The target is an HMA domain-containing protein from Flavobacteriaceae, and the sequence shown may be a single domain of it.

Target sequence: MKQQIARIQVQNNFCERCKSSIQTKLTKIRDVSNVRLYPKESLVVFNFFRANELSDVLNALTEMGYPEEGERINRDTLLRSKWCMC

The site spans a helical face (A51, N52, L54, S55, L58, N59), strand residues (Q4 to R7, V45, F48) and loop residues (M1, R50, E71, N74). The binder is a 120-residue nanobody, numbered sequentially rather than by an antibody scheme.

Starting binder: QLQLVESGGGLVQPGGSLRLSCAASGFTFSDGFMAWVRQPHGKGLEYIAQIDTDTGEKYYSDSVKGRFTISRDNAKNTLYLQMNSLKPEDTAMYYCAKSIYDDGYNRIYKGQGTQVTVSS

Backbone model:
């Protein structure tokens, strides 16, 4: 399977502290590598192989309070205040 | 302009079948894939089936493997998802997704979705 690069825009901004937390979480996902985070652009970039890594990354981001732009999720299920005090 | 229009959703009983279609238009060729993504209400996204643009290689999540089949009609630029042996947990909004390789990375575009409801 050929390695690919994904660019994901998230709905909420994150600060440098939350950037560190996101980095730690995402780098532990199997077959996800080269994680790059751009707080000012609300942007997450990473390498992956298959769509299941995309699911794992997107779901981890949502759990941390950073759903993908355009994703329809109940705000009450978001835990962003638990993960980040920006 | 890239357009992705999903259709074929509806209400079906457990054990039933549905076939989803995604009409794609207006895209520039690039490396990447097409996929089906589902999102149950109030829950996370799940990429459930993928077909590689170049090789036609298919991938399925464990949750649908053996029950769902992704296929593509290149002449019609249409993506399909055949869903068999449907379960209540398959209830979700289903989106067609297209990756466009641009400026060194994949951008993912999704359509507006089609609702699938599996209930007695």
């Amino acid at each position: 399977m050929k390695q690919q690069i994904a660019r994901i825009q998230v709905q909420n901004n994150f600060c440098e502290r939350c950037k560190s937390s996101i980095q730690t979480k995402l780098t532990k996902i199997r077959d996800v590598s080269n994680v790059r985070l751009y707080p000012k652009e609300s942007l997450v970039v990473f390498n992956f192989f298959r769509a299941n890594e995309l699911s794992d990354v997107l779901n981890a981001l949502t759990e941390m309070g950073y759903p993908e732009e355009g994703e329809r999720i109940n705000r009450d299920t978001l835990l962003r205040s638990k993960w980040c005090m920006c | 302009q890239l357009q992705l229009v999903e259709s074929g959703g509806g209400l079906v009983q457990p054990g039933g079948s549905l076939r989803l279609s995604c009409a794609a238009s207006g895209f520039t060729f690039s490396d990447g894939f097409m996929a089906w993504v589902r999102q149950p209400h109030g829950k996370g996204l799940e990429y459930i089936a993928q077909i590689d643009t170049d090789t036609g290689e298919k991938y399925y999540s464990d949750s649908v493997k053996g029950r769902f089949t992704i296929s593509r009609d290149n002449a019609k630029n249409t993506l399909y998802l055949q869903m068999n042996s449907l379960k209540p947990e398959d209830t979700a909004m289903y989106y067609c997704a297209k990756s466009i390789y641009d400026d060194g990375y994949n951008r993912i575009y999704k359509g507006q979705g089609t609702q699938v409801t599996v209930s007695s």

Each trial makes one or more substitutions in the parent, the best design so far. All structures and binding effects are computed rather than measured, and may be mistaken.

## Trial 1: Y105V

Variant Y105V shows a predicted loss in affinity. The parent's Y105 lies against target I5 and R7, and the variant cannot be placed reliably. Valine is probably too short to cover the same surface.

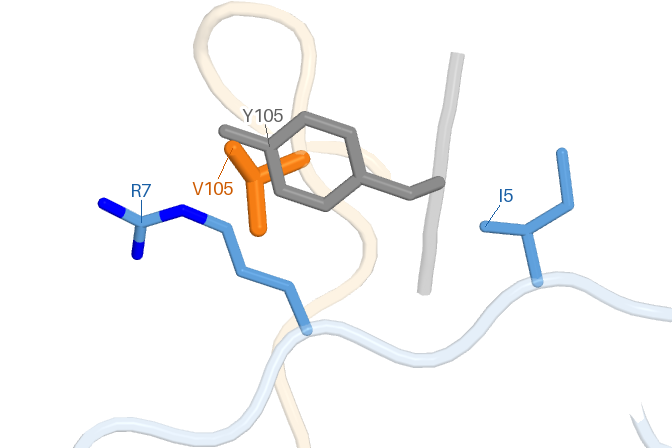
Y105V overlaid on the parent's pose near target I5 and R7, with the old side chain gray, the new one orange and target residues blue. Here and below, any dashes link polar atoms that lie close in one sampled model; the description keeps to bonds found in a majority of the models.

## Trial 2: Q50Y

By the model's reckoning, Q50Y is a weaker binder than the parent. Binder Q50 rests on target A51 and hydrogen-bonds to its backbone. The variant's binding mode is uncertain, but a rigid ring may be unable to reproduce that bond.

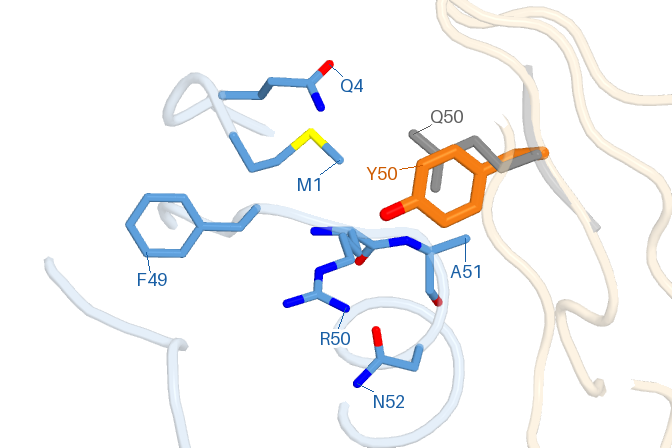
Q50Y overlaid on the parent's pose, with target M1, Q4 and F49 to N52.

## Trial 3: F33Y

Predicted binding after F33Y is worse than the parent's. Binder F33 sits against target Q4, F48 and L54. The added hydroxyl may be poorly accommodated in this largely nonpolar patch, although no reliable complex is available to check.

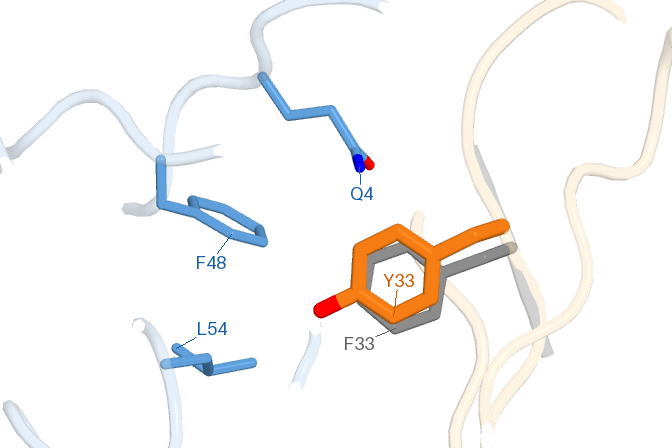
F33Y with target Q4, F48 and L54.

## Trial 4: Q50T and Y59W

The Q50T/Y59W variant is expected to form a looser complex than the parent. In the parent, Q50 bonds to the backbone of target A51, while Y59 lies on target R50 and N52 and hydrogen-bonds to the latter. The variant has no dependable placement, and neither substitution can be blamed alone.

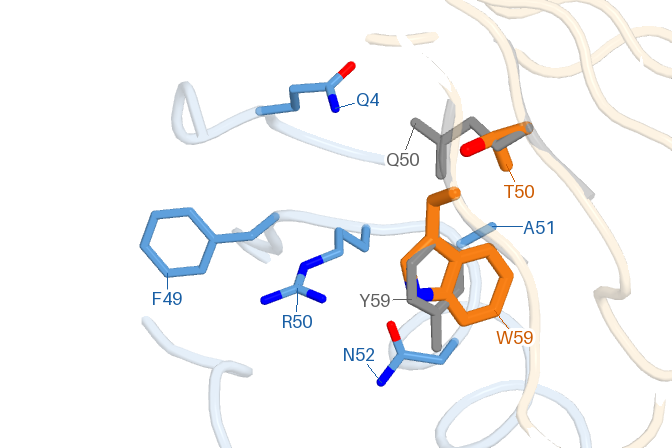
Q50T and Y59W overlaid on the parent's pose, with target Q4 and F49 to N52.

## Trial 5: Y105R and R107L

The binder bearing Y105R and R107L is predicted to hold the target less well than the parent. The pair removes one positive charge near target R7 but introduces another in place of the ring that covers I5 and R7. That exchange may explain the loss, though the new contacts are unresolved.

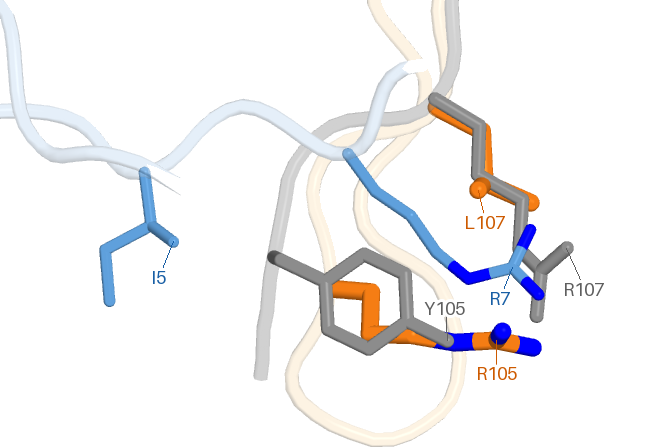
Y105R and R107L overlaid on the parent's pose, with target I5 and R7.

## Trial 6: R107Y

Variant R107Y shows essentially no change in computed affinity and is not kept. Binder R107 lies against target R7 despite their like charges. Tyrosine keeps the contact without the charge, so relieving the repulsion appears insufficient by itself.

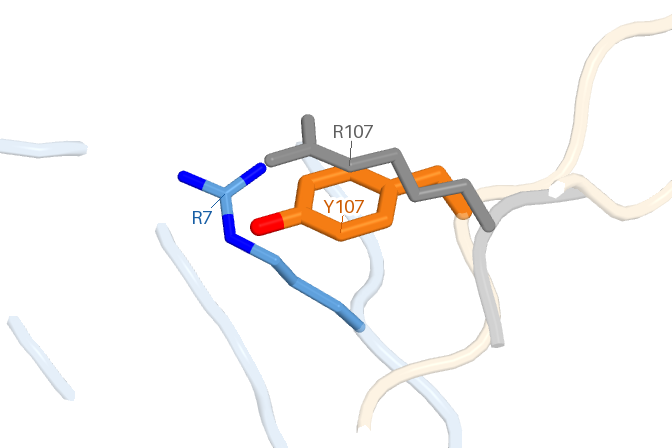
R107Y beside target R7.

## Trial 7: Y59G and Y105W

The model rates Y59G/Y105W a weaker binder than the parent. Glycine removes the side chain that meets target R50 and N52, and tryptophan enlarges the one on target I5 and R7. Either could be responsible, and the variant's position on the target is uncertain.

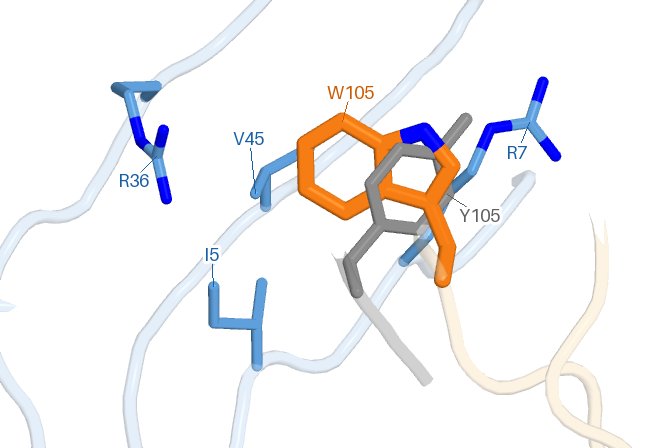
Y105W with target I5, R7, R36 and V45.

## Trial 8: K58I and N106T

Predicted binding after K58I and N106T is better than the parent's, and both are carried forward. Binder N106 hydrogen-bonds to the target backbone at I5 and R7. T106 keeps the backbone pairing with I5, hydrogen-bonds to target Q4 and packs against Q4 and F48. Binder I58 only grazes target M1, whereas K58 has no steady contact.

Elsewhere, binder Q50, D52 and E57 gain contacts with M1, while Q50 loses its packing on target A51 and R107 its packing on target R7. Threonine plausibly suits this strand edge through its hydroxyl, methyl group and preference for extended backbone, but its effect is not isolated from that of K58I.

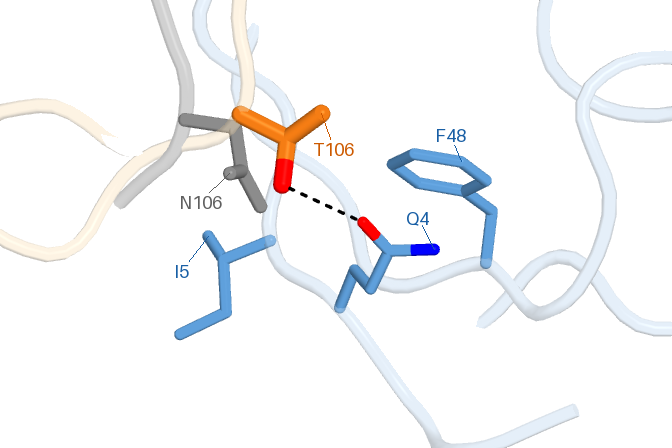
N106T with target Q4, I5 and F48.

## Trial 9: F33W

The F33W variant forms a tighter modelled complex and becomes the parent. Binder F33 contacts target Q4, F48 and A51; W33 rests on A51 and hydrogen-bonds to Q4. The indole offers both an aromatic face and a donor, perhaps better placed than the hydroxyl of F33Y. The gain comes despite binder D52 and E57 losing contacts with target M1.

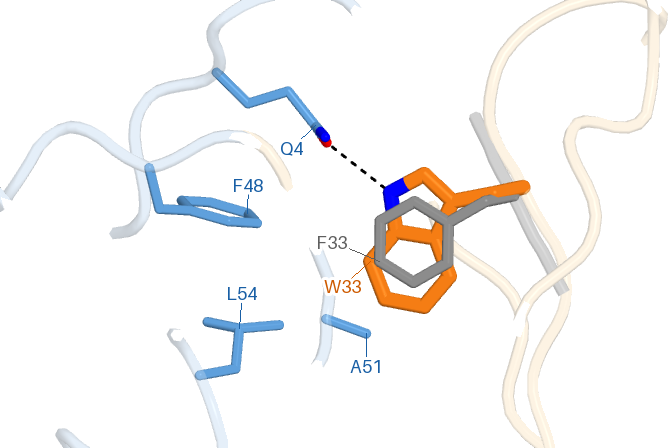
F33W with target Q4, F48, A51 and L54.

## Trial 10: R107D

The binder bearing R107D is predicted to hold the target better than the parent and replaces it. R107 has no steady contact at this stage, whereas D107 forms a salt bridge with target R7. Binder D102 also gains a bridge to R7, and T106 packs against target Q4. Since R107Y is neutral in an earlier parent, the benefit probably comes from supplying the opposite charge.

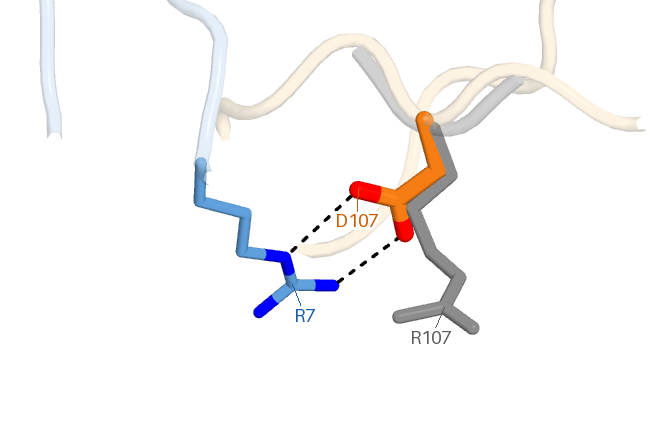
R107D beside target R7.

## Trial 11: Q50W

Variant Q50W shows a computed loss in affinity. Tryptophan lies along target F49, R50 and A51 but gives up glutamine's bond to the A51 backbone and its contact with M1. Binder W33 shifts from target F48 and A51 to L54, and binder K110 loses a salt bridge with target E71. A new backbone bond between binder Y47 and target S55 apparently does not compensate. As with Q50Y, bulk seems a poor exchange for the glutamine's hydrogen bond.

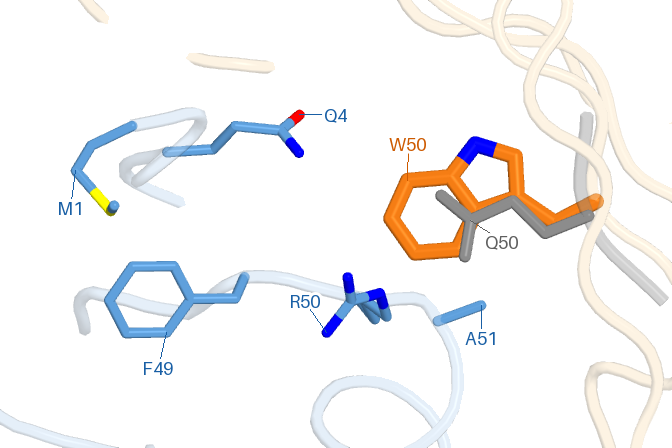
Q50W with target M1, Q4, F49, R50 and A51.

## Trial 12: Y105D and T106N

By the model's reckoning, Y105D/T106N is a far weaker binder than the parent. It removes both the ring on target I5 and R7 and the threonine on target Q4 and F48, and no trustworthy complex emerges. Lost packing at adjacent positions is a likely cause, though their shares cannot be separated.

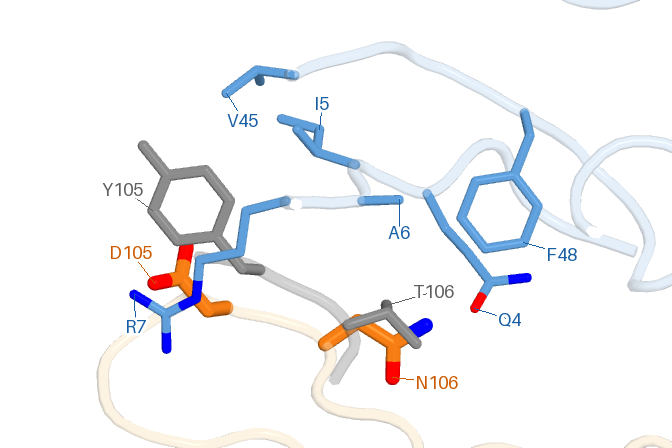
Y105D and T106N overlaid on the parent's pose, with target Q4 to R7, V45 and F48.

## Trial 13: G104L and Y105E

Predicted binding after G104L and Y105E is far worse than the parent's. L104, like the glycine, only brushes target I5. E105 still contacts I5 and R7 and adds a salt bridge to R7, but binder D102 and D107 lose theirs. Binder T106 also leaves target F48, while Y101 gains contact with target Q4. The glutamate may displace better partners of R7, although leucine could also distort the loop.

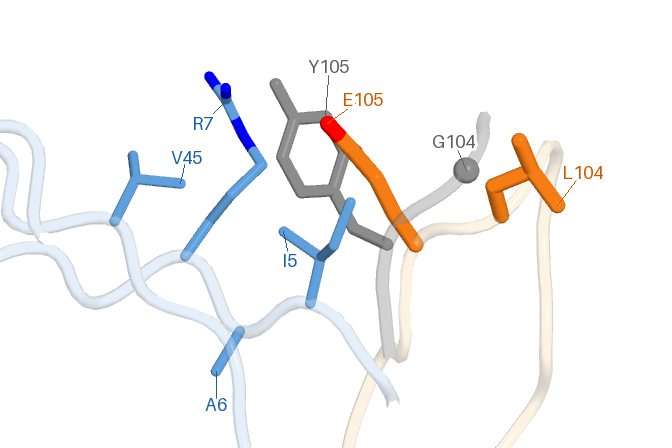
G104L and Y105E with target I5, A6, R7 and V45.

## Trial 14: D102Q

The D102Q complex is predicted to be about as tight as that of the parent, which is retained. Glutamine gives up the salt bridge and scarcely reaches target R7. The bridge appears dispensable, perhaps because binder D107 already pairs with that arginine.

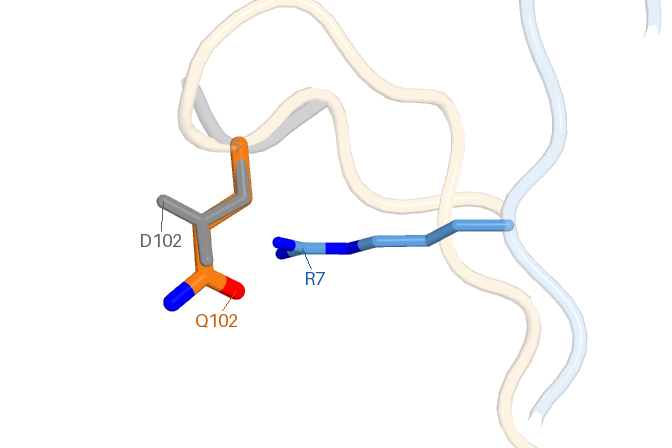
D102Q beside target R7.

## Trial 15: Y59R

The binder bearing Y59R is expected to hold the target about as well as the parent and is not kept. Y59 lies on target R50 and N52, and R59 on target M1 and R50. The packing of its long side chain may offset the like charge near R50.

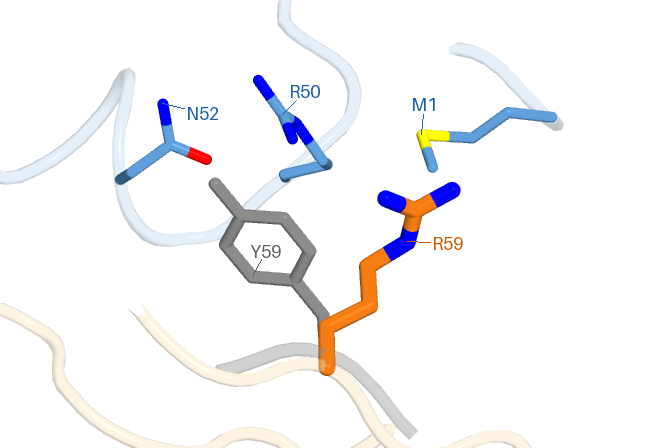
Y59R with target M1, R50 and N52.

## Trial 16: Y59K

Variant Y59K shows essentially no change in predicted affinity, so tyrosine stays. Lysine keeps the contact with target R50, despite their shared charge, and loses that with N52. Together with Y59R, this suggests that the position does not require a ring.

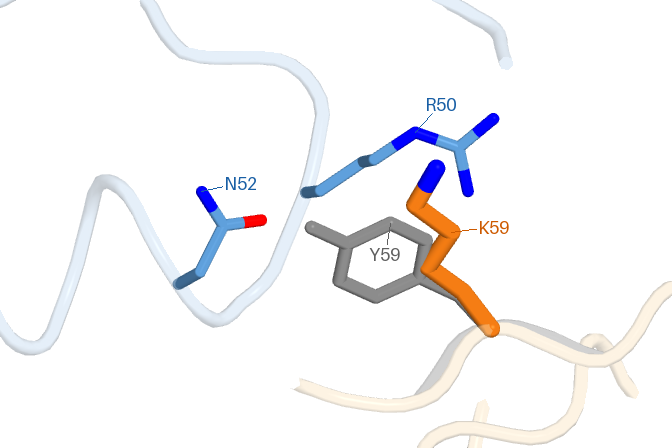
Y59K with target R50 and N52.

## Trial 17: D52N

The model rates D52N about as good a binder as the parent, which is retained. Binder D52 only skims target M1, and the asparagine has no steady contact, while binder E57 comes to rest on M1. The charge at this peripheral position seems to matter little.

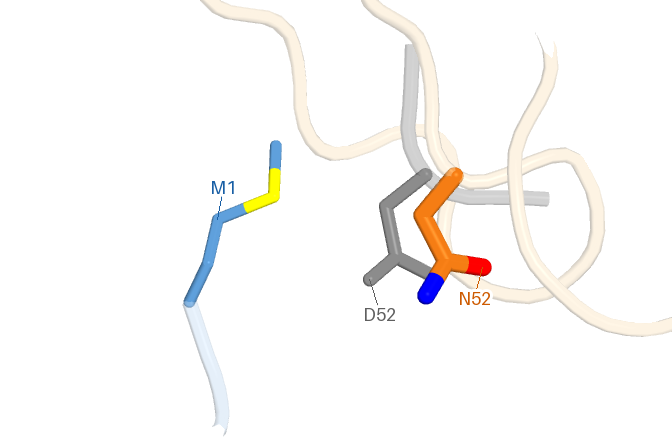
Binder substitution D52N near target M1.

## Trial 18: D102N

Computed binding after D102N is on par with the parent's, and aspartate stays. The salt bridge to target R7 gives way to a marginal contact, while binder W33 and E57 pick up target L54 and M1, respectively. As with D102Q, this second bridge appears to add little.

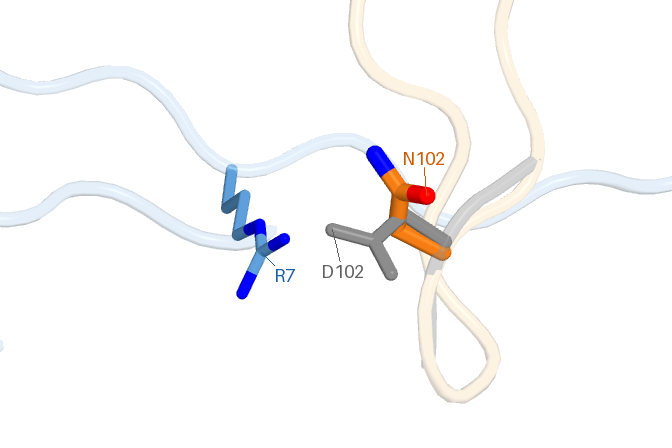
D102N beside target R7.

## Trial 19: E57W

The E57W complex is modelled as about as tight as the parent's, and the substitution is not kept. Binder E57 lies just within reach of target M1 and R50, and tryptophan finds no steady partner. Its extra surface apparently goes unused.

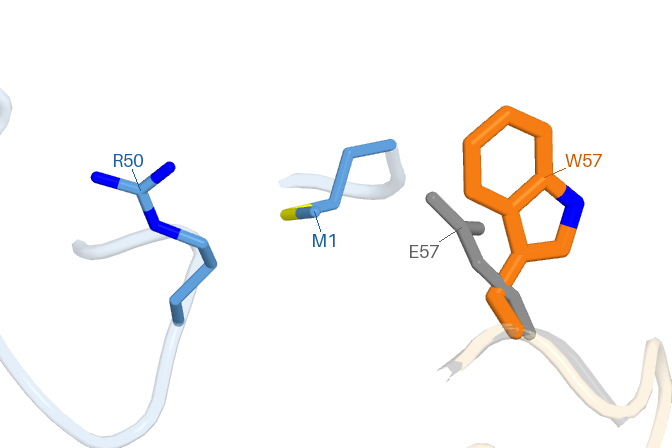
E57W near target M1 and R50.

## The best design and what the target favors

The best design is the variant from trial 10, which carries F33W, K58I, N106T and R107D. It is predicted to bind far better than the starting binder, and its interface is modelled with confidence.

Final binder: QLQLVESGGGLVQPGGSLRLSCAASGFTFSDGWMAWVRQPHGKGLEYIAQIDTDTGEIYYSDSVKGRFTISRDNAKNTLYLQMNSLKPEDTAMYYCAKSIYDDGYTDIYKGQGTQVTVSS

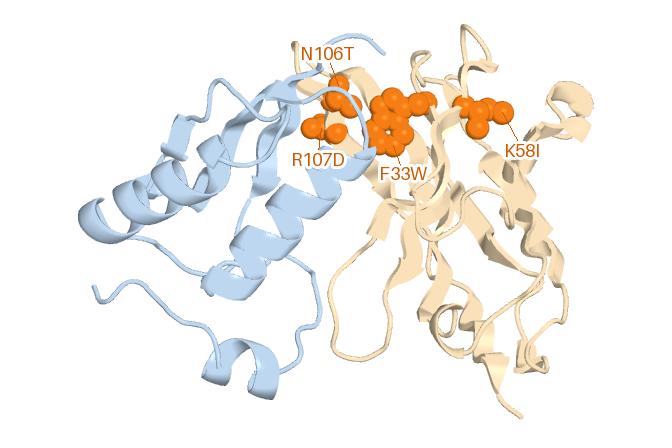
The final complex, with the target pale blue, the binder pale orange and side chains that differ from the start as orange spheres.

Along the target's Q4 to R7 strand, the predictions favor tyrosine at binder position 105 to cover I5 and R7, and aspartate at 107 to pair with R7. Between them, threonine at 106 bonds to Q4 and the I5 backbone, though its benefit is seen only together with K58I. Near the start of the target helix, they favor tryptophan at 33, which bonds to Q4 and rests on F48 and A51, and glutamine at 50, which bonds to the A51 backbone. Binder L45, Y47 and I108 also meet the helix, and K110 pairs with target E71, but no trial tests these positions.

Binder positions 52, 57, 59 and 102 tolerate the single substitutions tried without a predicted gain. The predictions argue against aromatic bulk at 50, tyrosine at 33 and replacing Y105, although only valine is tested there alone. They favor one well-placed acid beside target R7, with the neighboring aromatic packing left intact.